# Design review of a nanobody against a Geovibrionaceae lysozyme

The target was a lysozyme from Geovibrionaceae, and the sequence used may represent a single domain of the protein.

Target sequence: MDEIIKRIKVYEGYSEKPYVCPAGKWTIGYGYNYEDRGFRTDEITEILRNGFSVGLAEKLLIRDVQECIRALGNIYPFFKKLDEVRHAVLADMVYQLGMNGFKEFRKMLYAVQQGDYGRASEEMRDSLWYGQSGRRSVINTTQMKTGEWEEII

The site was a largely hydrophobic surface formed by helices, loops and part of a strand, and the binder was a 120-residue nanobody (VHH).

Starting nanobody: QVQLQESGGGLVQAGGSLRLSCAASGSTSGIIAMGWYRQAPGKQRELVAHSLLPSITGYADSVKGRFTISRDNAKNTVYLQMNSLKPEDTAVYYCNAIDQISPRKVEHYWGQGTQVTVSS

Computed backbone of the complex, before any changes:
């Protein structure tokens, strides 16, 4: 969705050059882990012809966010019933952590399923992710508690 | 500016091997891809092998299994190991580098080419 895409662009920043992310993976664009996710043949052809563009970076981001949303909906029936704000919180966490890392938030996910967003927010704060993710984790945790968008700029 | 220097071309009998090198110099921090193209007389220049970003490589179908590209990112140098050479591999081989100048601007750099001739 447009709002989640806008937020991830701010959180990840942009790099036209490859770099190694904190998790030790080759990354480019808006936090696209190309070491694990790769490129399609047509994307390789585009890069070889025109270089790595902002347009390609946005395409990759949108595709990955759509996959995060599909995976969440397939695994967690409550996800489709969430308000837009909390829907975006979970989608951003999956984009950042991957589904395997995200699944470790068992108590938070149970609380979300029960509609206990205060408890879900407390469980998010009680995590290594919260201490390691700076303003991104503060914003997502507050949005989980309140159901209201926080400013990202 | 990026400057490319190829080496390693020459004459070889069919079935033989050659190793091409291409060193990039100048303002090289923005190079995201290096690769090898070839052009036979009367033909269009075609991609042979590429090294795109760390960890991604690819090959034209006609050379898969015979040619190997490798890249030393610290030296901004790309290598093409060419084995089991055939007369149809005869061409001028050009090194290419893609330099990402900014989020919306790229530059392509080409070497002068090195002749590879495979005799039957």
């Amino acid at each position: 969705m447009d709002e989640i895409i806008k937020r991830i662009k701010v959180y990840e920043g942009y790099s036209e050059k490859p770099y190694v992310c904190p998790a030790g993976k080759w990354t480019i664009g808006y936090g696209y882990n190309y070491e694990d996710r790769g490129f399609r043949t047509d994307e390789i052809t585009e890069i070889l012809r025109n270089g790595f563009s902002v347009g390609l970076a946005e395409k990759l981001l949108i595709r990955d966010v759509q996959e995060c949303i599909r995976a969440l909906g397939n695994i967690y029936p409550f996800f489709k019933k969430l308000d837009e704000v909390r829907h975006a919180v979970l989608a951003d966490m999956v984009y950042q952590l991957g589904m395997n890392g995200f699944k470790e938030f068992r108590k938070m996910l149970y609380a979300v399923q029960q509609g206990d967003y205060g408890r879900a927010s407390e469980e998010m704060r009680d995590s290594l992710w919260y201490g390691q993710s700076g303003r991104r984790s503060v914003i997502n945790t507050t949005q989980m508690k309140t159901g209201e968008w926080e400013e990202i700029i | 500016q990026v400057q490319l220097q190829e080496s390693g071309g020459g004459l070889v009998q069919a079935g033989g091997s050659l190793r091409l090198s291409c060193a990039a110099s100048g303002s090289t921090s923005g190079i995201i891809a290096m690769g090898w193209y070839r052009q036979a007389p009367g033909k269009q220049r075609e991609l042979v092998a590429h090294s795109l970003l760390p960890s991604i490589t690819g090959y034209a179908d006609s050379v898969k299994g015979r040619f190997t590209i490798s890249r030393d990112n610290a030296k901004n140098t790309v290598y093409l190991q060419m084995n089991s050479l055939k007369p149809e591999d005869t061409a001028v081989y050009y090194c290419n580098a893609i330099d990402q100048i900014s989020p919306r601007k790229v530059e392509h750099y080409w070497g002068q080419g090195t002749q590879v001739t495979v005799s039957s």

Residues are numbered sequentially along each chain, not by an antibody scheme. On the target, P18, I28, Y34 and F39 formed an aromatic patch beside a helical face made of I44, I47 and L48. The site continued through R49 to V54 and took in a loop carrying Y14, E16 and K17.

In the starting nanobody, CDR2 covered the patch with L53, P54 and I56, and the helical face with H50 and L52. CDR3 reached from the target's Y14 loop to the end of that helix, while I32 of CDR1 lay against target G51.

All structures and effects on binding described here were computed, not measured. A script chose the swaps, and each variant was compared with the best design up to that point, called the parent sequence.

## The aromatic patch and neighboring helix

The first variant changed L to F at position 53 in CDR2 and was predicted to boost binding. Leucine had rested against target P18, I28, Y34 and F39. Phenylalanine kept those partners and also reached I47 and F52, which suggested that a larger, flat side chain filled this hydrophobic patch better. The gain came even though the binder's I32, Q100 and P103 lost their packing against target G51, E16 and Y14, respectively. F53 was carried forward.

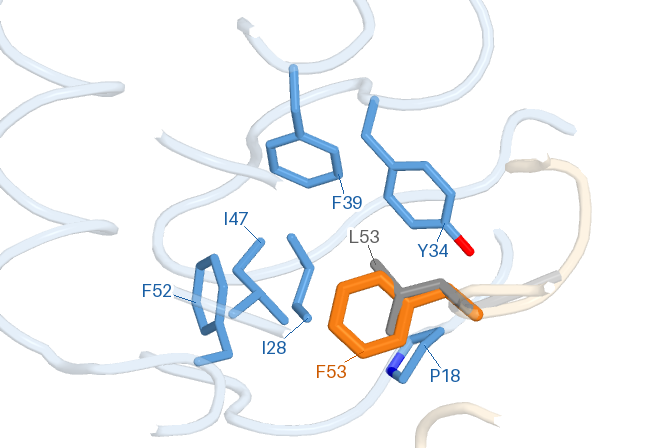
The L to F swap at binder position 53, with the old side chain in gray, the new one in orange, and target P18, I28, Y34, F39, I47 and F52 in blue. These views use one predicted model apiece and draw its polar contacts as dashes; only those that persist from model to model count as bonds in the text.

The next variant combined P to G at position 54 in CDR2 with I to L at position 98 and K to R at position 105 in CDR3. Together they boosted predicted binding. P54 had touched target P18 and W26 and formed a hydrogen bond from its backbone to Y34, whereas glycine made no lasting contact. L98 met target L48 as isoleucine had, and neither residue at position 105 engaged the target consistently.

Elsewhere, the binder's Q100 and P103 regained target E16 and Y14, while F53 drew away from target I47 and F52, and Q100 from G51. Glycine may have let CDR2 relax, or leucine may have fitted the helix better, but the contacts did not single out a cause. This variant became the parent sequence.

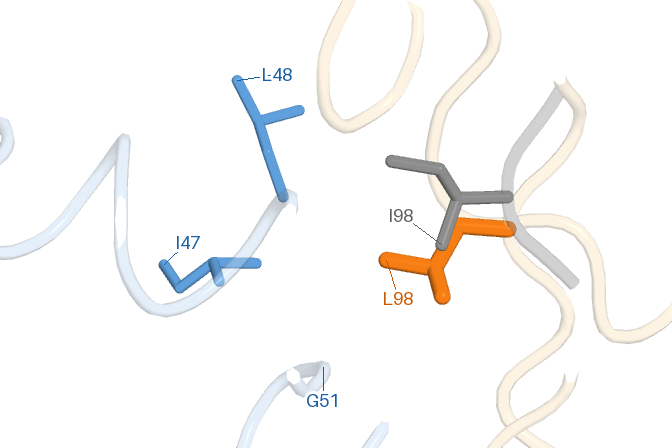
The I to L swap at binder position 98, beside target I47, L48 and G51.

## The rim around E16 and K17, and the CDR2 core

Changing Q to L at position 100 in CDR3 left predicted binding about the same. Glutamine had lain against target E16 and F52 and hydrogen-bonded to the F52 backbone. Leucine, whose side chain cannot form that bond, settled against E16 and K17. The binder's P103 lost target Y14 and E16, but its L52 gained target L48 and the backbone of its R104 bonded to E16. Gains and losses may have offset each other, and the parent sequence kept Q100.

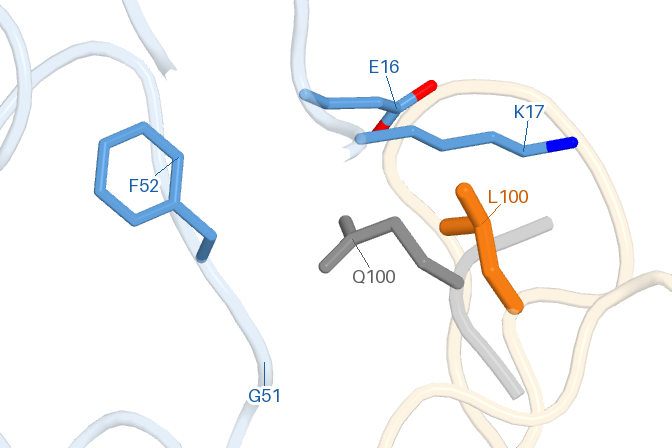
The Q to L swap at binder position 100, with target E16, K17, G51 and F52.

A variant with S to P at position 29 in CDR1, plus L to P at position 52 and F to Y at position 53 in CDR2, was predicted to diminish binding sharply. The nanobody adopted a different pose, in which the CDR2 positions roughly traded places. Position 52 moved from target I44 and I47 to P18 and Y34, while position 53 left the aromatic patch for I44 and L48. Position 29 lost a faint contact with target K17. Proline may have distorted the loop, or the tyrosine hydroxyl may have been hard to bury, but neither was tested alone. None of these swaps was kept.

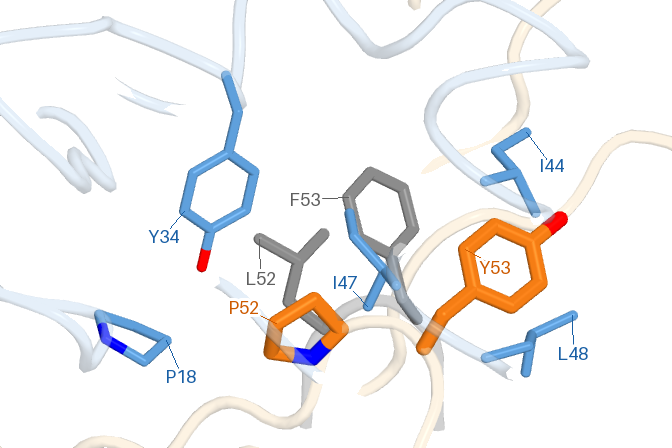
The swaps of F to Y at position 53 and L to P at position 52, with the old binder laid onto the new pose near target P18, Y34, I44, I47 and L48.

## CDR3 and CDR1 around the helical face

Returning R to K at position 105 made no appreciable difference to predicted binding. Neither positively charged side chain held a stable contact with the target. The earlier gain therefore probably came from G54, L98 or both. R105 stayed in the parent sequence.

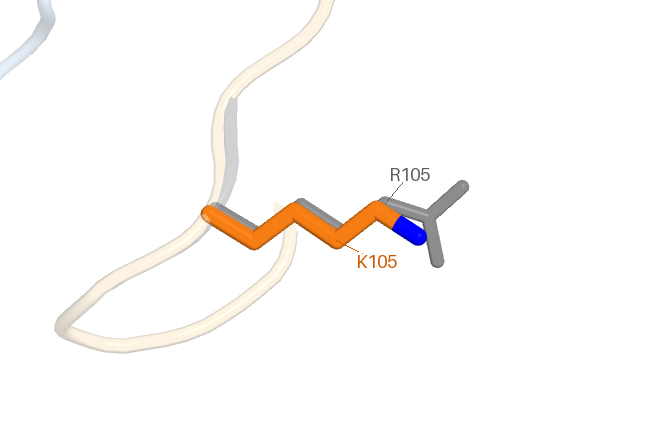
The R to K swap at binder position 105, with no target residue near enough to be drawn.

Swapping G to L at position 30 in CDR1, along with L to Y at position 98 and S to Y at position 102 in CDR3, greatly diminished predicted binding. In the parent sequence, G30 and S102 had only grazed target K17 and E16, and L98 had sat against L48. The variant bound in another modelled orientation, with L30 on target I44 and Y98 against W26 and E35, hydrogen-bonding to W26. Y102 found no consistent partner. Every swap added bulk, which the original arrangement perhaps could not accommodate, and the variant was dropped.

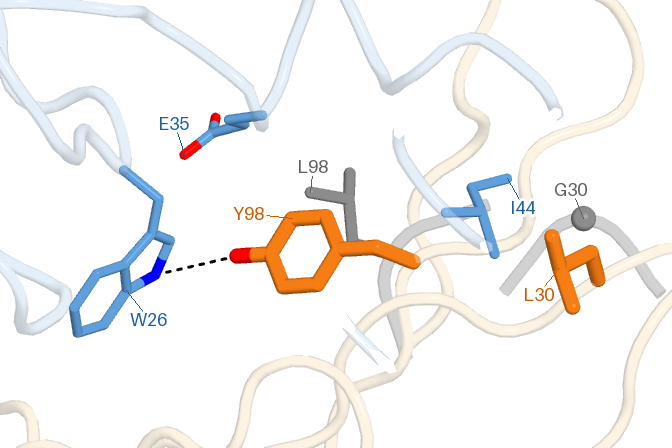
The swaps of L to Y at position 98 and G to L at position 30, with the old binder superimposed on the new pose beside target W26, E35 and I44.

Another variant carried G to Y at position 30, I to V at position 32 and L to T at position 98, and was predicted to diminish binding by a wide margin. Y30 pressed against target K17 and P18, where glycine had merely brushed K17. V32 kept faint contacts with target I47 and G51 but lost those with P18 and F52. T98 replaced leucine's packing against target L48 with a hydrogen bond to that residue's backbone.

In addition, the binder's Q100 shifted from target E16 to G51, and its P103 lost Y14 and E16. A small polar residue may have been a poor cover for L48, although the CDR1 swaps could also have been responsible. The parent sequence was retained.

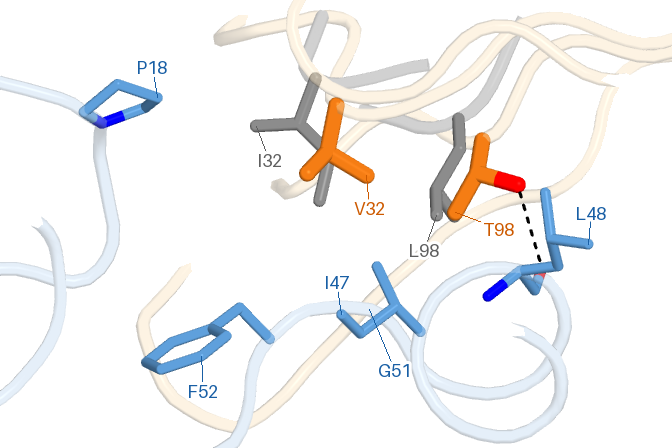
The swaps of L to T at position 98 and I to V at position 32, with target P18, I47, L48, G51 and F52.

## The helix from I44 to R49 and the Y14 loop

On its own, L to Y at position 52 was predicted to diminish binding severely. Leucine had fitted against target I44 and I47. With tyrosine, the nanobody could not be placed reliably on the target, so there were no trustworthy new contacts to interpret. One plausible reading was that the space against the helix suited a compact aliphatic side chain better than a long ring with a polar tip. L52 was kept.

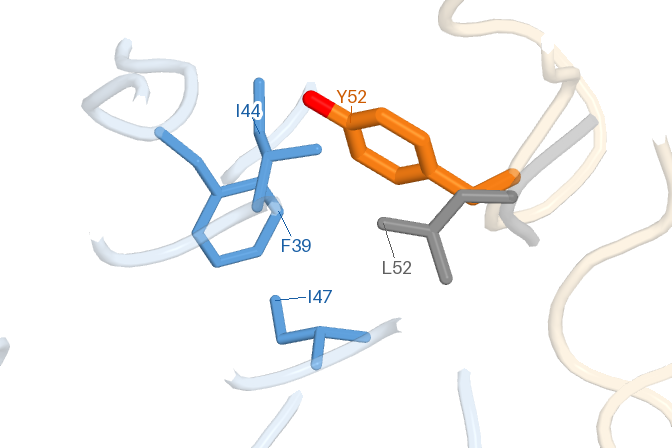
The L to Y swap at binder position 52, with target F39, I44 and I47.

The combination of S to D at position 29, Q to S at position 100 and P to I at position 103 diminished predicted binding. D29 lost serine's light touch on target K17. S100 only skimmed K17, giving up glutamine's packing against target E16 and F52 and its bond to the F52 backbone. I103 kept target Y14 but exchanged E16 for V54, and the binder's L52 gained target L48. Unlike leucine earlier, serine at position 100 offered little replacement packing, which may have contributed to the decline. These swaps were not carried forward.

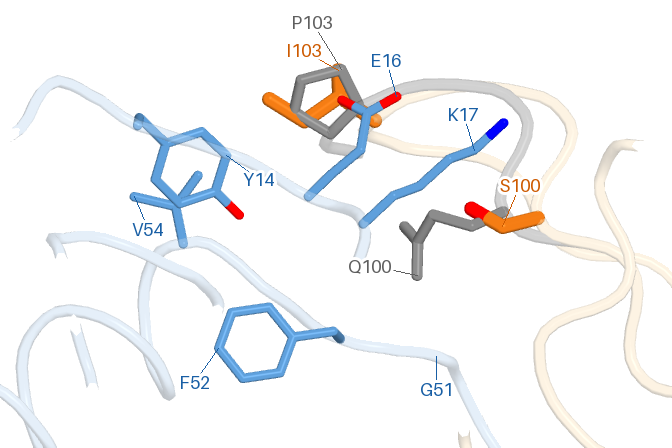
The swaps of P to I at position 103 and Q to S at position 100, with target Y14, E16, K17, G51, F52 and V54.

When I to F at position 56 in CDR2 was joined by S to N at position 102 and H to E at position 108 in CDR3, predicted binding was strongly diminished. F56 kept isoleucine's partners, target Y34 and F39, and added G38 and I44. N102 remained at the fringe of target E16, and the binder's V106 gained target G51.

H108, however, had leaned on target R49 and hydrogen-bonded to the backbone of L48 and R49, and glutamate retained none of this. The end of a helix typically exposes backbone carbonyls, to which a charged carboxylate cannot donate a hydrogen bond. That mismatch was a likely cost, though crowding by F56 could not be excluded. The variant was set aside.

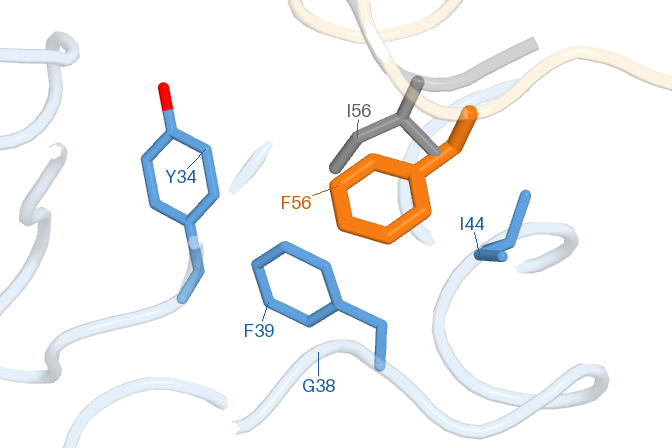
The I to F swap at binder position 56, with target Y34, G38, F39 and I44.

A single swap of H to N at position 108 was predicted to diminish binding. Asparagine made only glancing contact with target R49, and histidine's bonds to the L48 and R49 backbone disappeared. Because asparagine can also donate hydrogen bonds, the result suggested that the reach and shape of the histidine ring mattered too. The parent sequence kept H108.

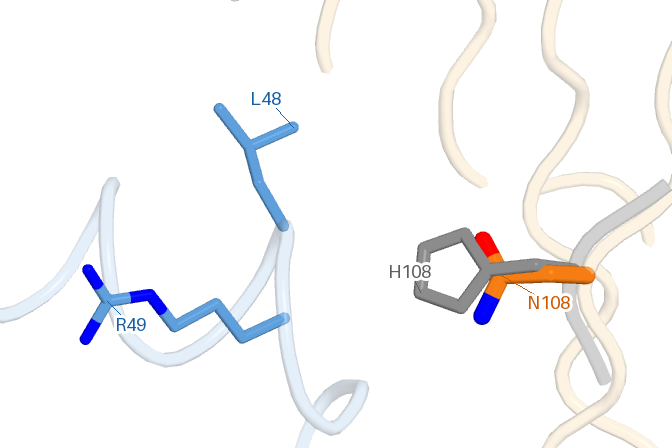
The H to N swap at binder position 108, beside target L48 and R49.

## The tips of CDR2 and CDR3

Exchanging F to I at position 53 greatly diminished predicted binding. Phenylalanine had spanned target P18, I28, Y34 and F39. Isoleucine packed only against P18 and W26, with a hydrogen bond from its backbone to Y34. The neighboring binder residue L52 also lost target I44 and I47, although I32 gained P18. The shorter side chain, branched close to the backbone, apparently failed to fill the patch and unsettled the loop. F53 remained.

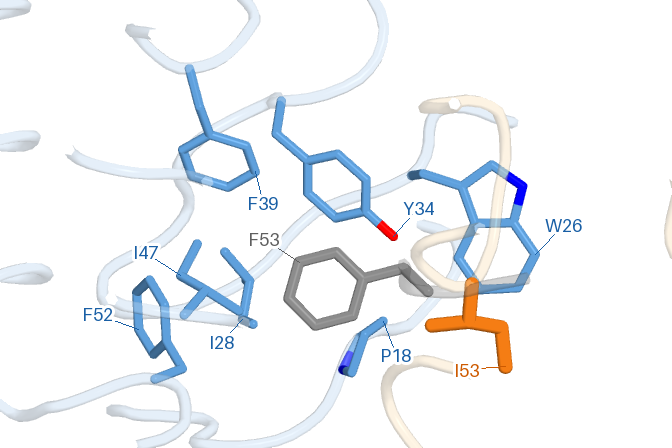
The F to I swap at binder position 53, with target P18, W26, I28, Y34, F39, I47 and F52.

With P to N at position 103, predicted binding was essentially unchanged. Asparagine preserved proline's contacts with target Y14 and E16 and added V54. This part of CDR3 seemed not to need the rigid proline ring, but the added contact brought no clear benefit, and P103 stayed.

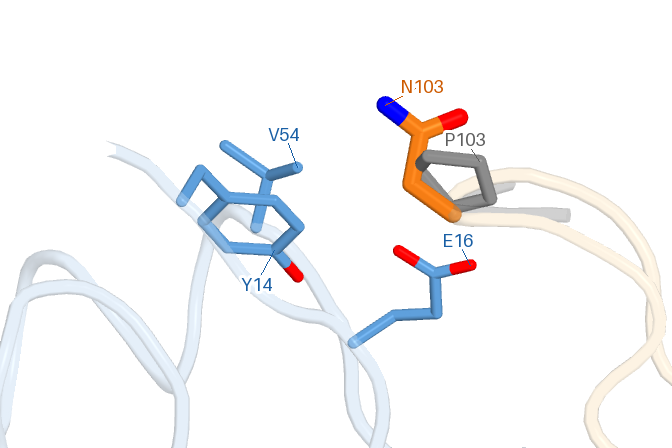
The P to N swap at binder position 103, near target Y14, E16 and V54.

A swap of S to T at position 102 was predicted neither to boost nor to diminish binding appreciably. Both residues just brushed target E16, so the extra methyl group probably had little to act on. The binder's H108 lost its bond to the target L48 backbone but kept the one to R49, at no evident cost. The parent sequence was unchanged.

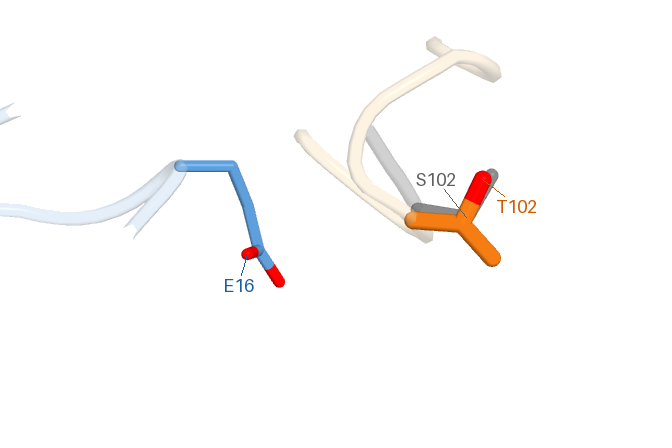
The S to T swap at binder position 102, next to target E16.

Reverting F to L at position 53 was predicted to diminish binding. Leucine still touched target P18, I28, Y34 and F39, and its backbone gained a hydrogen bond to Y34. The binder's L52 picked up target L48, while H50 lost target I44 and H108 lost its bond to the L48 backbone. Since the packing partners of position 53 were the same, phenylalanine's advantage probably lay in how fully it filled the space between them. This agreed with the first variant, and F53 was retained.

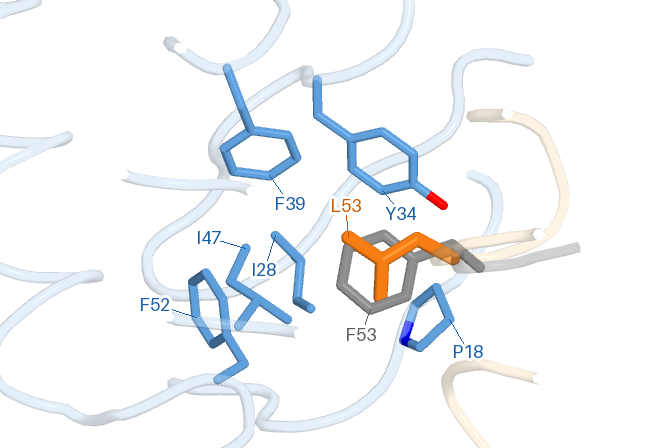
The F to L swap at binder position 53, with target P18, I28, Y34, F39, I47 and F52.

## The interface as a whole

The best design was the second variant, which differed from the start by L to F at position 53, P to G at position 54, I to L at position 98 and K to R at position 105. Together these swaps were predicted to boost binding greatly, and the interface was modelled with confidence.

Final nanobody: QVQLQESGGGLVQAGGSLRLSCAASGSTSGIIAMGWYRQAPGKQRELVAHSLFGSITGYADSVKGRFTISRDNAKNTVYLQMNSLKPEDTAVYYCNALDQISPRRVEHYWGQGTQVTVSS

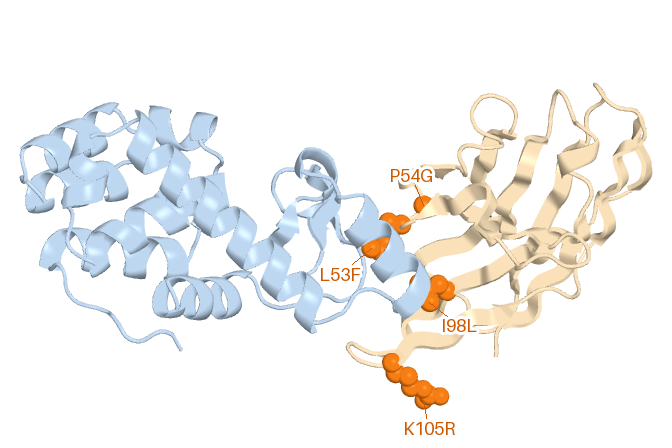
The whole final complex, with the target in pale blue, the binder in pale orange and the side chains that differ from the start as orange spheres.

The predictions favored a closely fitted hydrophobic core in CDR2. Phenylalanine at position 53 suited the target's P18, I28, Y34 and F39 patch better than leucine and far better than isoleucine. Around it, the binder's L52 covered target I44 and I47, H50 met I44 and L48, and I56 met Y34 and F39. Glycine at position 54 and leucine at position 98, the latter against target L48, were favored together, though their contributions were never separated.

In CDR3, the predictions favored histidine at position 108, able to reach the target backbone at the end of the helix. The rim was more tolerant, accepting glutamine or leucine at position 100, serine or threonine at 102, proline or asparagine at 103, and either lysine or arginine at 105.

The clearest things to avoid were tyrosine at position 52, smaller aliphatic residues at 53 and asparagine at 108. Bulky residues at position 30, tyrosine or threonine at 98, serine at 100, glutamate at 108, and proline at 52 paired with tyrosine at 53 were also suspect, but appeared only in combined swaps. Overall, the predictions favored keeping the aromatic patch filled, the helical face covered and the helix end hydrogen-bonded over adding contacts around the edge.